# Fitting a nanobody to a pocket of mixed chemistry

How should a binder fill a pocket where greasy side chains lie right beside charged ones? Covering hydrocarbon is usually favorable, but taking water away from a charge is costly unless a polar partner replaces it. That was the problem posed by a site on spiro-conjugate synthase from Streptomyces rugosporus. Every structure and binding effect described here was computed, and none was measured.

The target sequence: MTTPQIDERAMEAGAAALQETIVDPGPLDVTALAVAAALAAGLHSAADDPAAALDKCIVLDELTEFAEKLVVHDRPGGIGTTVEYVEVYEDASGVRLGTATGNAVVLKMEPHMWQFHQSVSELADGSFEAVGVIDCTAMLRRMTQVLRVTGRSGRYAGKSGFMTLAISDPNQRPPHYSVQVVLC

The starting nanobody: DVQLVESGGGLVQAGGSLRLSCAASGFSISDYYVYWGRQAPGKGREWVSDINPDTGNTYYASSVKGRFTISRDNAKNTLYLQMNNLKPEDTALYYCVKGRLLGFEIREVWGQGTQVTVSS

Co-folded model of the target and the binder:
Amino acid sequence: MTTPQIDERAMEAGAAALQETIVDPGPLDVTALAVAAALAAGLHSAADDPAAALDKCIVLDELTEFAEKLVVHDRPGGIGTTVEYVEVYEDASGVRLGTATGNAVVLKMEPHMWQFHQSVSELADGSFEAVGVIDCTAMLRRMTQVLRVTGRSGRYAGKSGFMTLAISDPNQRPPHYSVQVVLC
Amino acid sequence: DVQLVESGGGLVQAGGSLRLSCAASGFSISDYYVYWGRQAPGKGREWVSDINPDTGNTYYASSVKGRFTISRDNAKNTLYLQMNNLKPEDTALYYCVKGRLLGFEIREVWGQGTQVTVSS
């Protein structure tokens, strides 16, 4: 019995695309994100033809997310603290597009706080799940965070990719986040 | 034993300068979101400036950009705010604030503040 061979060229291209977006604040190059998501999904040709890769992906860009409801269950020392939340998605004009319902647990407090997040987003045309670790210290420093996304229903069913989050206005309460989602 | 102690405030004439200090203890300023905020009489709290300790990038409220400079000394665990060309509207209690993101909301610890009063 053989283990499927990971395509090193695809992994390197996907990693390079994600690394570039991780170190810069704010919205990312959606073509690079789509190439990374397509390569991670096994669409090997995406490295050679980024435009064709983009055509096969769903791209949600210029989204804003912020908490509508949030409940914290503190633990002594911080680790194991859980958070339950409902977030709202809006477009650039402030029109509500849907919600994300999720939770997080604090994995580490210092030197950076890490939280494991999982959520389900419900939009008019379907739903998707987001899962991953957020470096909350880096996010407050305006560094973009990336989560793994899997489509659950509707338009998104059968697709996977990435979601990016970047704090857009840490002075607004609740804080607002710029969000991009790519599913391929 | 988290503490934030601001100092360097005072009374100054318009056009003058002050340098604020925030001495932190119980945590490292390089590990947290630490920023300068202020509260003018009769107004809400306002973010003024922060600095990314990893990149050194600095950020300012539009009302102070070009006049204020944030800096830090990691060895002294101290955050600074150099305030030049002060105006009467800069009159406020200035706070050093430690923030952390819990879920998607910021939980903050505020210092006691240092008063800055700018006379015309």
């Amino acid at each position: 019995m053989t283990t499927p061979q990971i395509d090193e060229r695809a992994m390197e291209a996907g990693a390079a695309a994600l690394q570039e977006t991780i170190v810069d604040p704010g919205p990312l190059d959606v073509t690079a994100l789509a190439v990374a998501a397509a390569l991670a999904a096994g669409l090997h040709s995406a490295a050679d033809d980024p435009a064709a890769a983009l055509d096969k992906c769903i791209v949600l860009d210029e989204l804003t997310e912020f908490a509508e409801k949030l409940v914290v269950h503190d633990r002594p020392g911080g680790i194991g603290t859980t958070v339950e939340y409902v977030e709202v998605y809006e477009d650039a004009s402030g029109v509500r597009l849907g919600t994300a319902t999720g939770n997080a647990v604090v994995l580490k407090m210092e030197p950076h706080m890490w939280q494991f997040h999982q959520s389900v987003s419900e939009l008019a045309d379907g739903s998707f799940e987001a899962v991953g670790v957020i470096d909350c210290t880096a996010m407050l420093r305006r560094m973009t965070q990336v989560l793994r996304v899997t489509g659950r229903s509707g338009r998104y069913a059968g697709k996977s990719g990435f979601m990016t989050l970047a704090i857009s206005d840490p002075n607004q309460r609740p804080p607002h986040y710029s969000v991009q989602v790519v599913l391929c | 034993d988290v503490q934030l102690v601001e100092s360097g405030g005072g009374l100054v004439q318009a056009g003058g300068s002050l340098r604020l200090s925030c001495a932190a203890s119980g945590f490292s300023i390089s590990d947290y979101y630490v920023y300068w905020g202020r509260q003018a009489p009769g107004k809400g709290r306002e973010w003024v400036s922060d600095i990314n300790p990893d990149t050194g990038n600095t950020y300012y409220a539009s009302s102070v950009k070009g006049r204020f400079t944030i800096s830090r000394d990691n060895a002294k665990n101290t955050l600074y705010l150099q305030m030049n060309n002060l105006k009467p509207e800069d009159t406020a209690l200035y706070y050093c604030v430690k923030g952390r993101l819990l879920g998607f909301e910021i939980r903050e610890v505020w210092g006691q503040g240092t008063q800055v009063t700018v006379s015309s």

Residues were numbered sequentially along each chain, without an antibody numbering scheme. In the starting model, the nanobody's third binding loop, CDR3, reached in among the target's strands, while CDR1 and CDR2 met a rim bearing target Glu110, Arg141 and Arg142. Each design was built on the best one so far, which we will call the template.

## 1. p.Tyr35Trp/p.Leu101Phe/p.Glu105Ile/p.Arg107His

Against the template, this design lost heavily on predicted affinity. In the starting CDR3, Leu101 had nestled against target Cys136, Met139 and Leu140, Glu105 had rested on target Ala67 and Leu70, and Arg107 had paired with target Asp74. Tyr35 in CDR1 had only grazed target Arg173.

The altered nanobody could not be placed reliably. Bulkier rings or lost charges may have spoiled the fit, but no single replacement could be blamed.

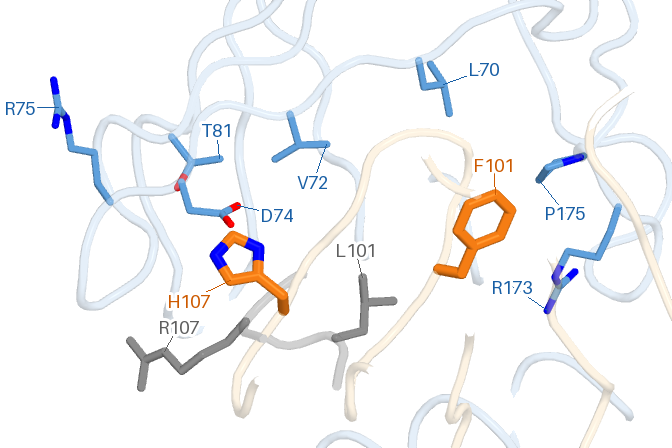
Replacements p.Leu101Phe/p.Arg107His, with the old binder laid onto the new pose, old side chains in gray, new ones in orange, and target residues including Val72, Asp74 and Arg173 in blue. These views use one predicted model apiece and draw its polar contacts as dashes; the text counts only contacts that most of the models share.

## 2. p.Phe104Lys/p.Glu108Asp

This design was one to drop, predicted to bind the target worse. Phe104 of CDR3 had occupied a pocket lined by target Tyr85, Glu87, His117, Ile134, Leu165 and Tyr177. Lysine gave up target Tyr85 and Ile134 but formed salt bridges with target Glu65 and Glu87. Further along the loop, Asp108 kept the bridge that glutamate had made to target Arg173.

Either burying a charge or shortening the acid could have been the cost, and this design alone could not distinguish them.

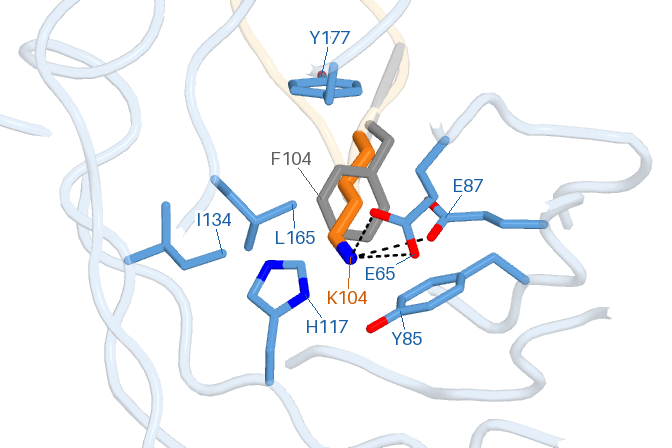
Replacement p.Phe104Lys among target Glu65, Tyr85, Glu87, His117 and Tyr177.

## 3. p.Asp31Asn/p.Asn52Trp/p.Arg100Leu/p.Gly103Trp

By the model's reckoning, this design was a far weaker binder than the template. Binder Asp31 and Arg100 had leaned on target Pro111 and Met113, respectively. Asn52 in CDR2 had hydrogen-bonded to the backbone of target Arg141, and the backbone of Gly103 in CDR3 to target Gln115.

No trustworthy arrangement emerged afterward. Putting tryptophans where small residues had approached the target closely plausibly caused crowding.

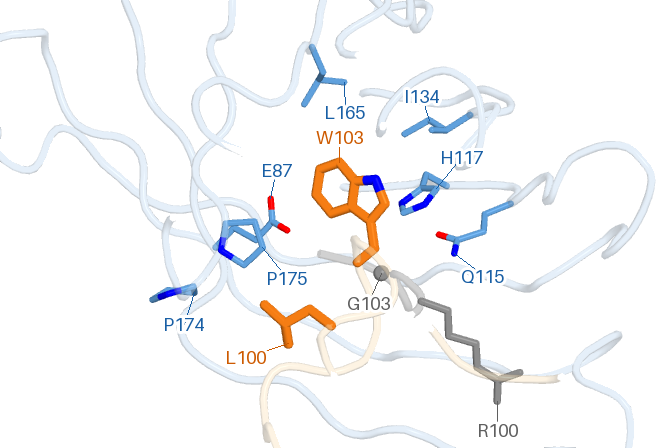
Replacements p.Arg100Leu/p.Gly103Trp with target Glu87, Gln115, His117 and Pro175.

## 4. p.Gly99Ile/p.Ile106Tyr

In this design, predicted recognition of the target was far poorer than in the template. Within CDR3, Ile99 pressed against target Leu140, which glycine had scarcely reached. Tyr106 retained most of isoleucine's packing and hydrogen-bonded to the backbone of target Pro170.

Elsewhere, however, target Arg141 lost its hydrogen bond with binder Ser30 and its packing with binder Asn52. The added bulk may have shifted the neighboring loops, a reminder to look beyond local gains.

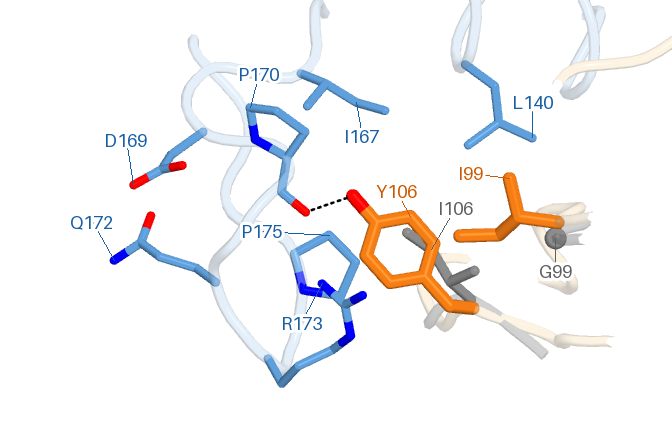
Replacements p.Gly99Ile/p.Ile106Tyr with target Leu140, Pro170, Arg173 and Pro175.

## 5. p.Asn52Asp/p.Gly103Val

Against the template, this design roughly tied on computed affinity and was not kept. The nanobody sat differently on the target. Binder residue 52 left target Arg141 for a faint touch on target Gln172 and Arg173, while binder residue 103 exchanged its backbone bond to target Gln115 for packing against target Leu140. Because the pose had changed, the tie said little about whether the original arrangement tolerated either replacement.

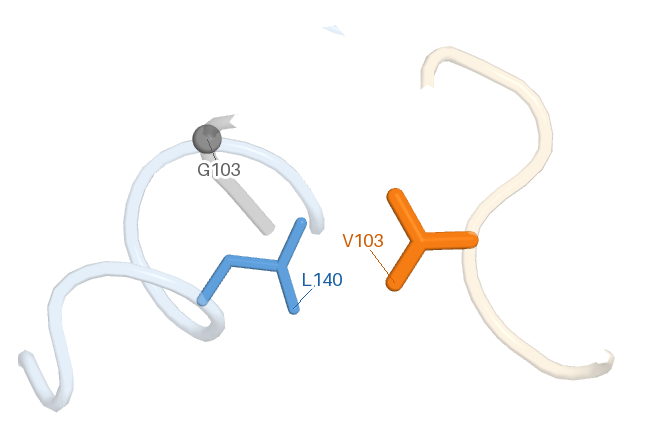
Replacement p.Gly103Val with target Leu140, the old binder laid onto the new pose.

## 6. p.Asp31Asn/p.Phe104Lys

This design was a keeper, predicted to bind slightly better, and it became the template. Binder Lys104 again bridged to target Glu65 and Glu87 and preserved the backbone hydrogen bond to target Tyr177. Lysine can suit such a pocket because it offers a hydrocarbon stem to the walls and a positive tip to the acids. In CDR1, Asn31 lay against target Pro111 as aspartate had, and Tyr35 gained a hydrogen bond to target Arg173.

Design 2 had also carried Lys104, so the different outcomes pointed to a benefit from Asn31, a penalty from Asp108, or both.

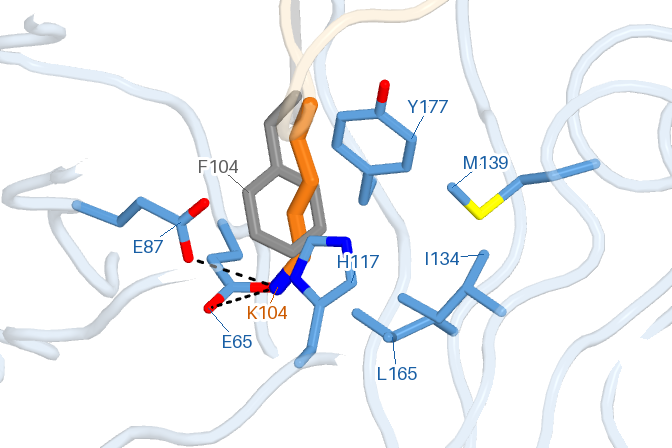
Replacement p.Phe104Lys with target Glu65, Glu87, His117, Leu165 and Tyr177.

## 7. p.Tyr32Ala/p.Tyr33Phe/p.Pro53Ile/p.Arg100Phe

The model judged this design about as good a binder as the template, which stayed in place. Removing the ring of binder Tyr32 cost its contacts with target Glu110, but binder Asn31 picked up a hydrogen bond to that acid, and the new alanine's backbone bonded to target Arg141. These exchanges may have offset one another. Binder Phe33 and Ile53 maintained packing on target Leu140 and Arg141, respectively, while binder residue 100 remained marginal.

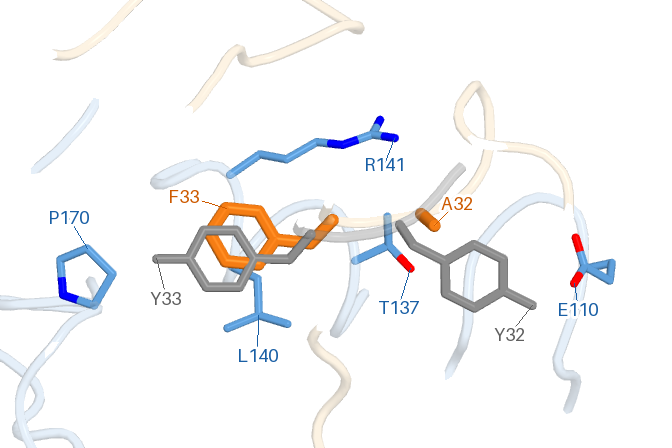
Replacements p.Tyr32Ala/p.Tyr33Phe with target Glu110, Leu140, Arg141 and Pro170.

## 8. p.Ser30Tyr/p.Lys104Val

Modelled recognition of the target was poorer in this design than in the template. Binder residue 30 held target Arg141 through its backbone, and that bond survived the replacement. Binder Val104 touched target Tyr85, Glu87 and Tyr177, but forfeited the salt bridges and the packing on target His117 and Leu165. A likely reading was that valine supplied neither lysine's charge nor phenylalanine's bulk, although Tyr30 may have contributed.

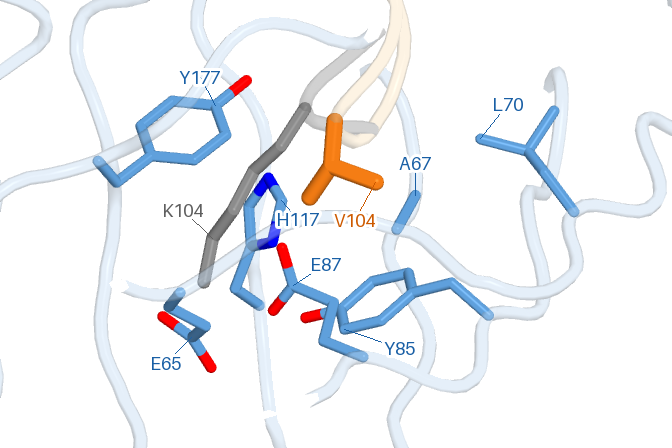
Replacement p.Lys104Val with target Glu65, Tyr85, Glu87 and Tyr177.

## 9. p.Asn31Asp/p.Tyr33Phe

On predicted affinity, this design came out about level with the template and was set aside. Restoring aspartate in CDR1 put a negative charge near target Glu110, while binder Phe33 kept its contact with target Leu140 and added target Pro170. Mild repulsion and better packing might have cancelled, or both might have mattered little.

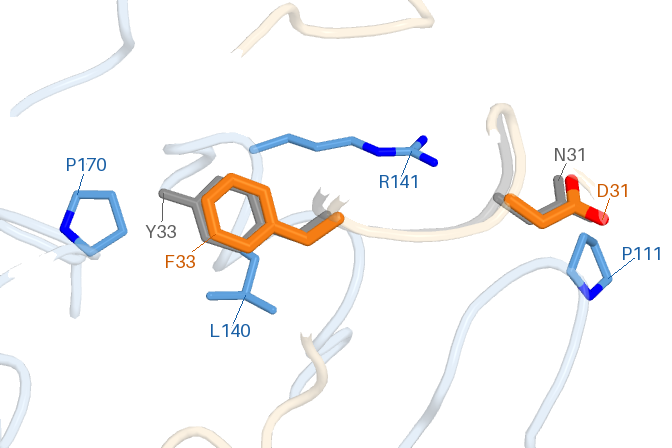
Replacements p.Asn31Asp/p.Tyr33Phe with target Pro111, Leu140, Arg141 and Pro170.

## 10. p.Tyr33Phe/p.Asn57Glu/p.Glu105Gln/p.Ile106Met

This design was one to keep, expected to bind the target better, and all its replacements entered the template. Binder Phe33 again spanned target Leu140 and Pro170. In CDR3, flexible Met106 lay against target Leu140 and Arg173, where isoleucine had met Arg173 and Pro175. Residue 57 in CDR2 had no persistent partner before or after.

Binder Gln105 rested on target Ala67 and Leu70 just as glutamate had, and a neutral amide should be cheaper to bury there than an acid. That was a reasonable explanation, but the gain belonged to the set as a whole.

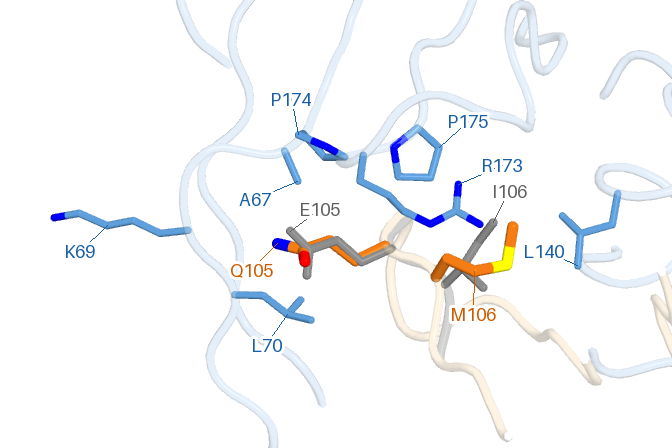
Replacements p.Glu105Gln/p.Ile106Met with target Ala67, Leu70, Leu140 and Arg173.

## 11. p.Pro53Tyr/p.Arg100Phe

By the model's estimate, this design was a slightly stronger binder than the template, and both replacements were carried forward. Arg100 of CDR3 had only brushed target Met109 and Leu140, whereas phenylalanine settled against target Met113, a commonly favorable pairing of aromatic ring and methionine. In CDR2, Tyr53 made less contact with target Arg141 than proline had. The contacts thus hinted at Phe100, although it was never tested alone and had not made this contact in design 7.

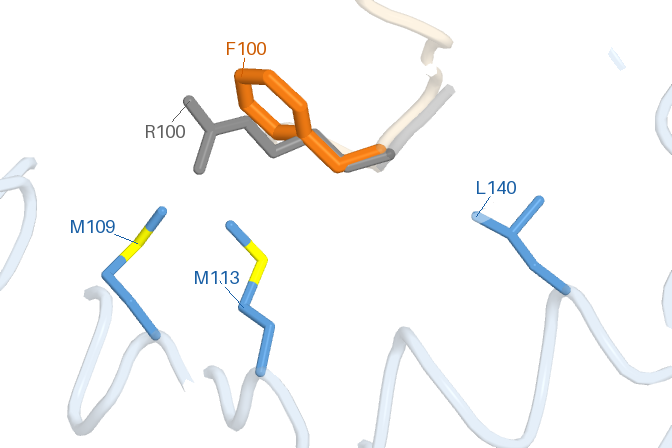
Replacement p.Arg100Phe with target Met109, Met113 and Leu140.

## 12. p.Ser30Trp/p.Asn52Glu/p.Lys104Gln/p.Met106Phe

Here, computed recognition of the target fell far below that of the template. Binder Gln104 offered a hydrogen bond to target Glu87 in place of lysine's salt bridges. Binder Trp30 lost the backbone bond to target Arg141, and binder Tyr32 let go of target Glu110.

Binder Glu52 traded asparagine's contacts with target Arg141 for a salt bridge, and binder Phe106 added packing on target Pro175. Those gains apparently could not repay the combined losses in the pocket and on the rim.

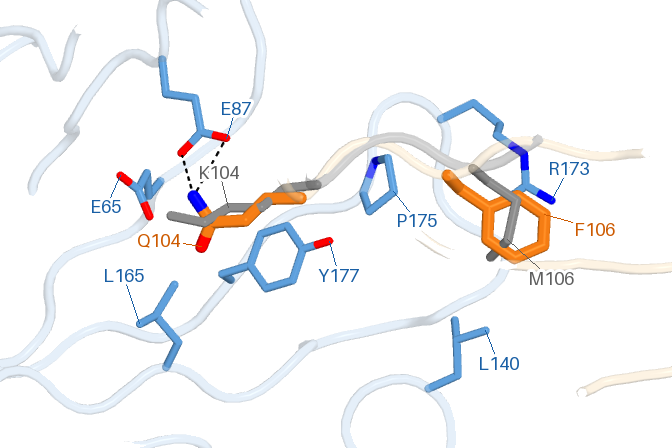
Replacements p.Lys104Gln/p.Met106Phe with target Glu65, Glu87, Arg173 and Pro175.

## 13. p.Tyr32Lys/p.Arg107Met

Against the template, this design lost on predicted affinity. Binder Tyr32 had both packed against and hydrogen-bonded to target Glu110. Lysine instead made a salt bridge there and a bond to the backbone of target Met109. Binder residue 107 stayed peripheral, while binder Phe100 slipped off target Met113.

An exposed salt bridge competes with water and may have been worth less than the ring, but removing binder Arg107 could also have mattered.

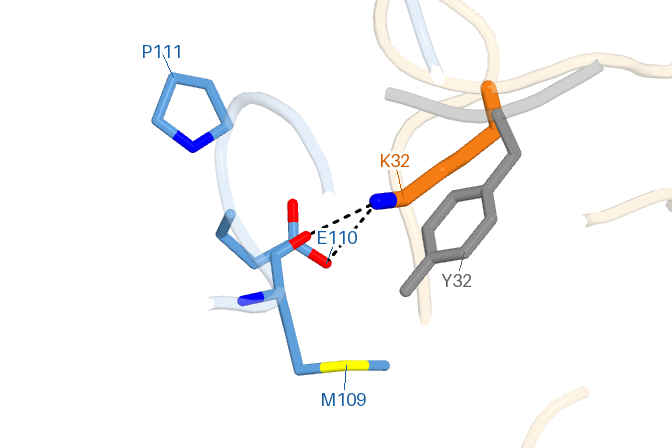
Replacement p.Tyr32Lys with target Met109, Glu110 and Pro111.

## 14. p.Met106Ile/p.Glu108Ala

This design was one to discard, predicted to bind far worse. Binder Ile106 found nonpolar partners in target Leu140, Pro170 and Pro175 but lacked methionine's contact with target Arg173. Binder Ala108 abandoned the salt bridge to that same arginine. Since isoleucine had served in earlier templates, the missing acid was the stronger suspect, though it was not isolated.

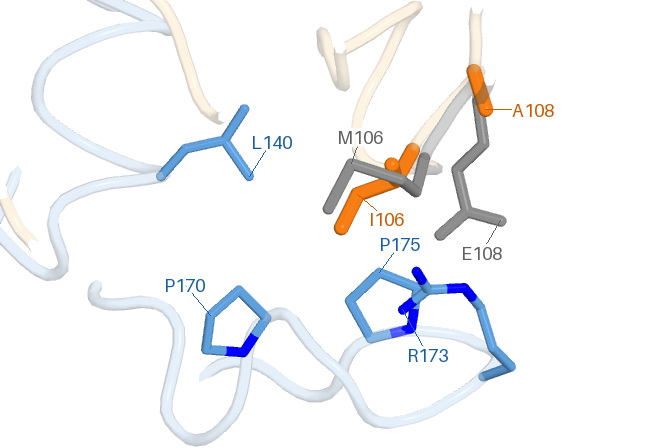
Replacements p.Met106Ile/p.Glu108Ala with target Leu140, Pro170, Arg173 and Pro175.

## 15. p.Gln105Met/p.Arg107Leu

The model rated this design a weaker binder than the template. Binder Met105 kept glutamine's packing and added target Lys69, while binder Leu107 lost arginine's glancing contact with target Val72. Farther off, binder Asp50 lost a hydrogen bond to target Asn171.

The local contacts did not readily explain the decline. Every design that replaced binder Arg107 had fared worse, but always alongside other replacements.

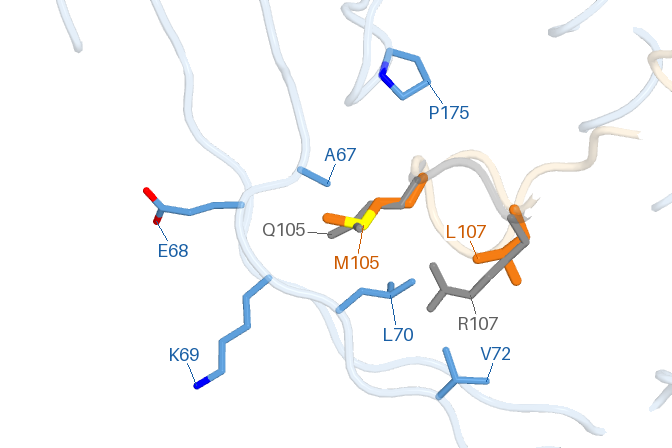
Replacements p.Gln105Met/p.Arg107Leu with target Ala67, Lys69, Leu70 and Val72.

## What the target asked of a binder

The best design overall was design 11, with a confidently modelled interface and far better predicted binding than the start. It carried p.Asp31Asn/p.Tyr33Phe/p.Pro53Tyr/p.Asn57Glu/p.Arg100Phe/p.Phe104Lys/p.Glu105Gln/p.Ile106Met.

Its sequence: DVQLVESGGGLVQAGGSLRLSCAASGFSISNYFVYWGRQAPGKGREWVSDINYDTGETYYASSVKGRFTISRDNAKNTLYLQMNNLKPEDTALYYCVKGFLLGKQMREVWGQGTQVTVSS

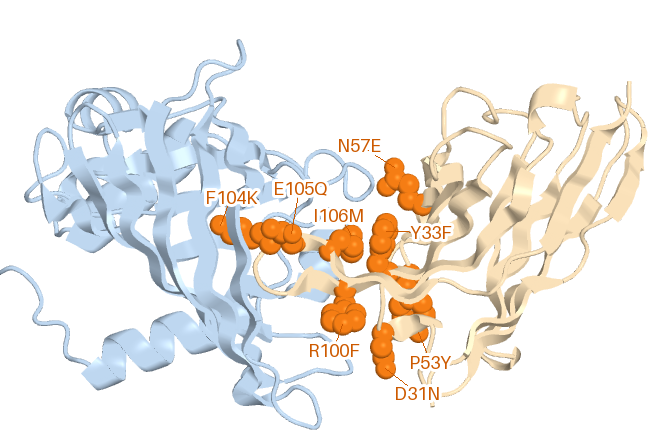
The whole final complex, with the target in pale blue, the binder in pale orange and side chains that differ from the start as orange spheres.

The predictions favored a CDR3 that matched the pocket's mixed chemistry, with a long, positive side chain at binder position 104 for target Glu65 and Glu87, and glutamate at 108 for target Arg173. Around these, they favored nonpolar binder residues at 100, 101 and 106 to cover target Met113 and Leu140, and neutral glutamine at 105. The backbones of binder Leu101 and Gly103 held target Gln115.

On the rim, the preferred binder placed Tyr32 against target Glu110 and Phe33 against target Leu140 and Pro170. Its Ser30, Asn52 and Asp54 surrounded target Arg141, and its Asp50 paired with target Arg142.

Because replacements always came in groups, the warnings remained inferences. The predictions disfavored designs that put isoleucine at binder position 99 or tryptophan at 103, large rings at 30 or 52, or valine or glutamine at 104, as well as those that gave up the binder's Arg107 or shortened or removed its acid at 108.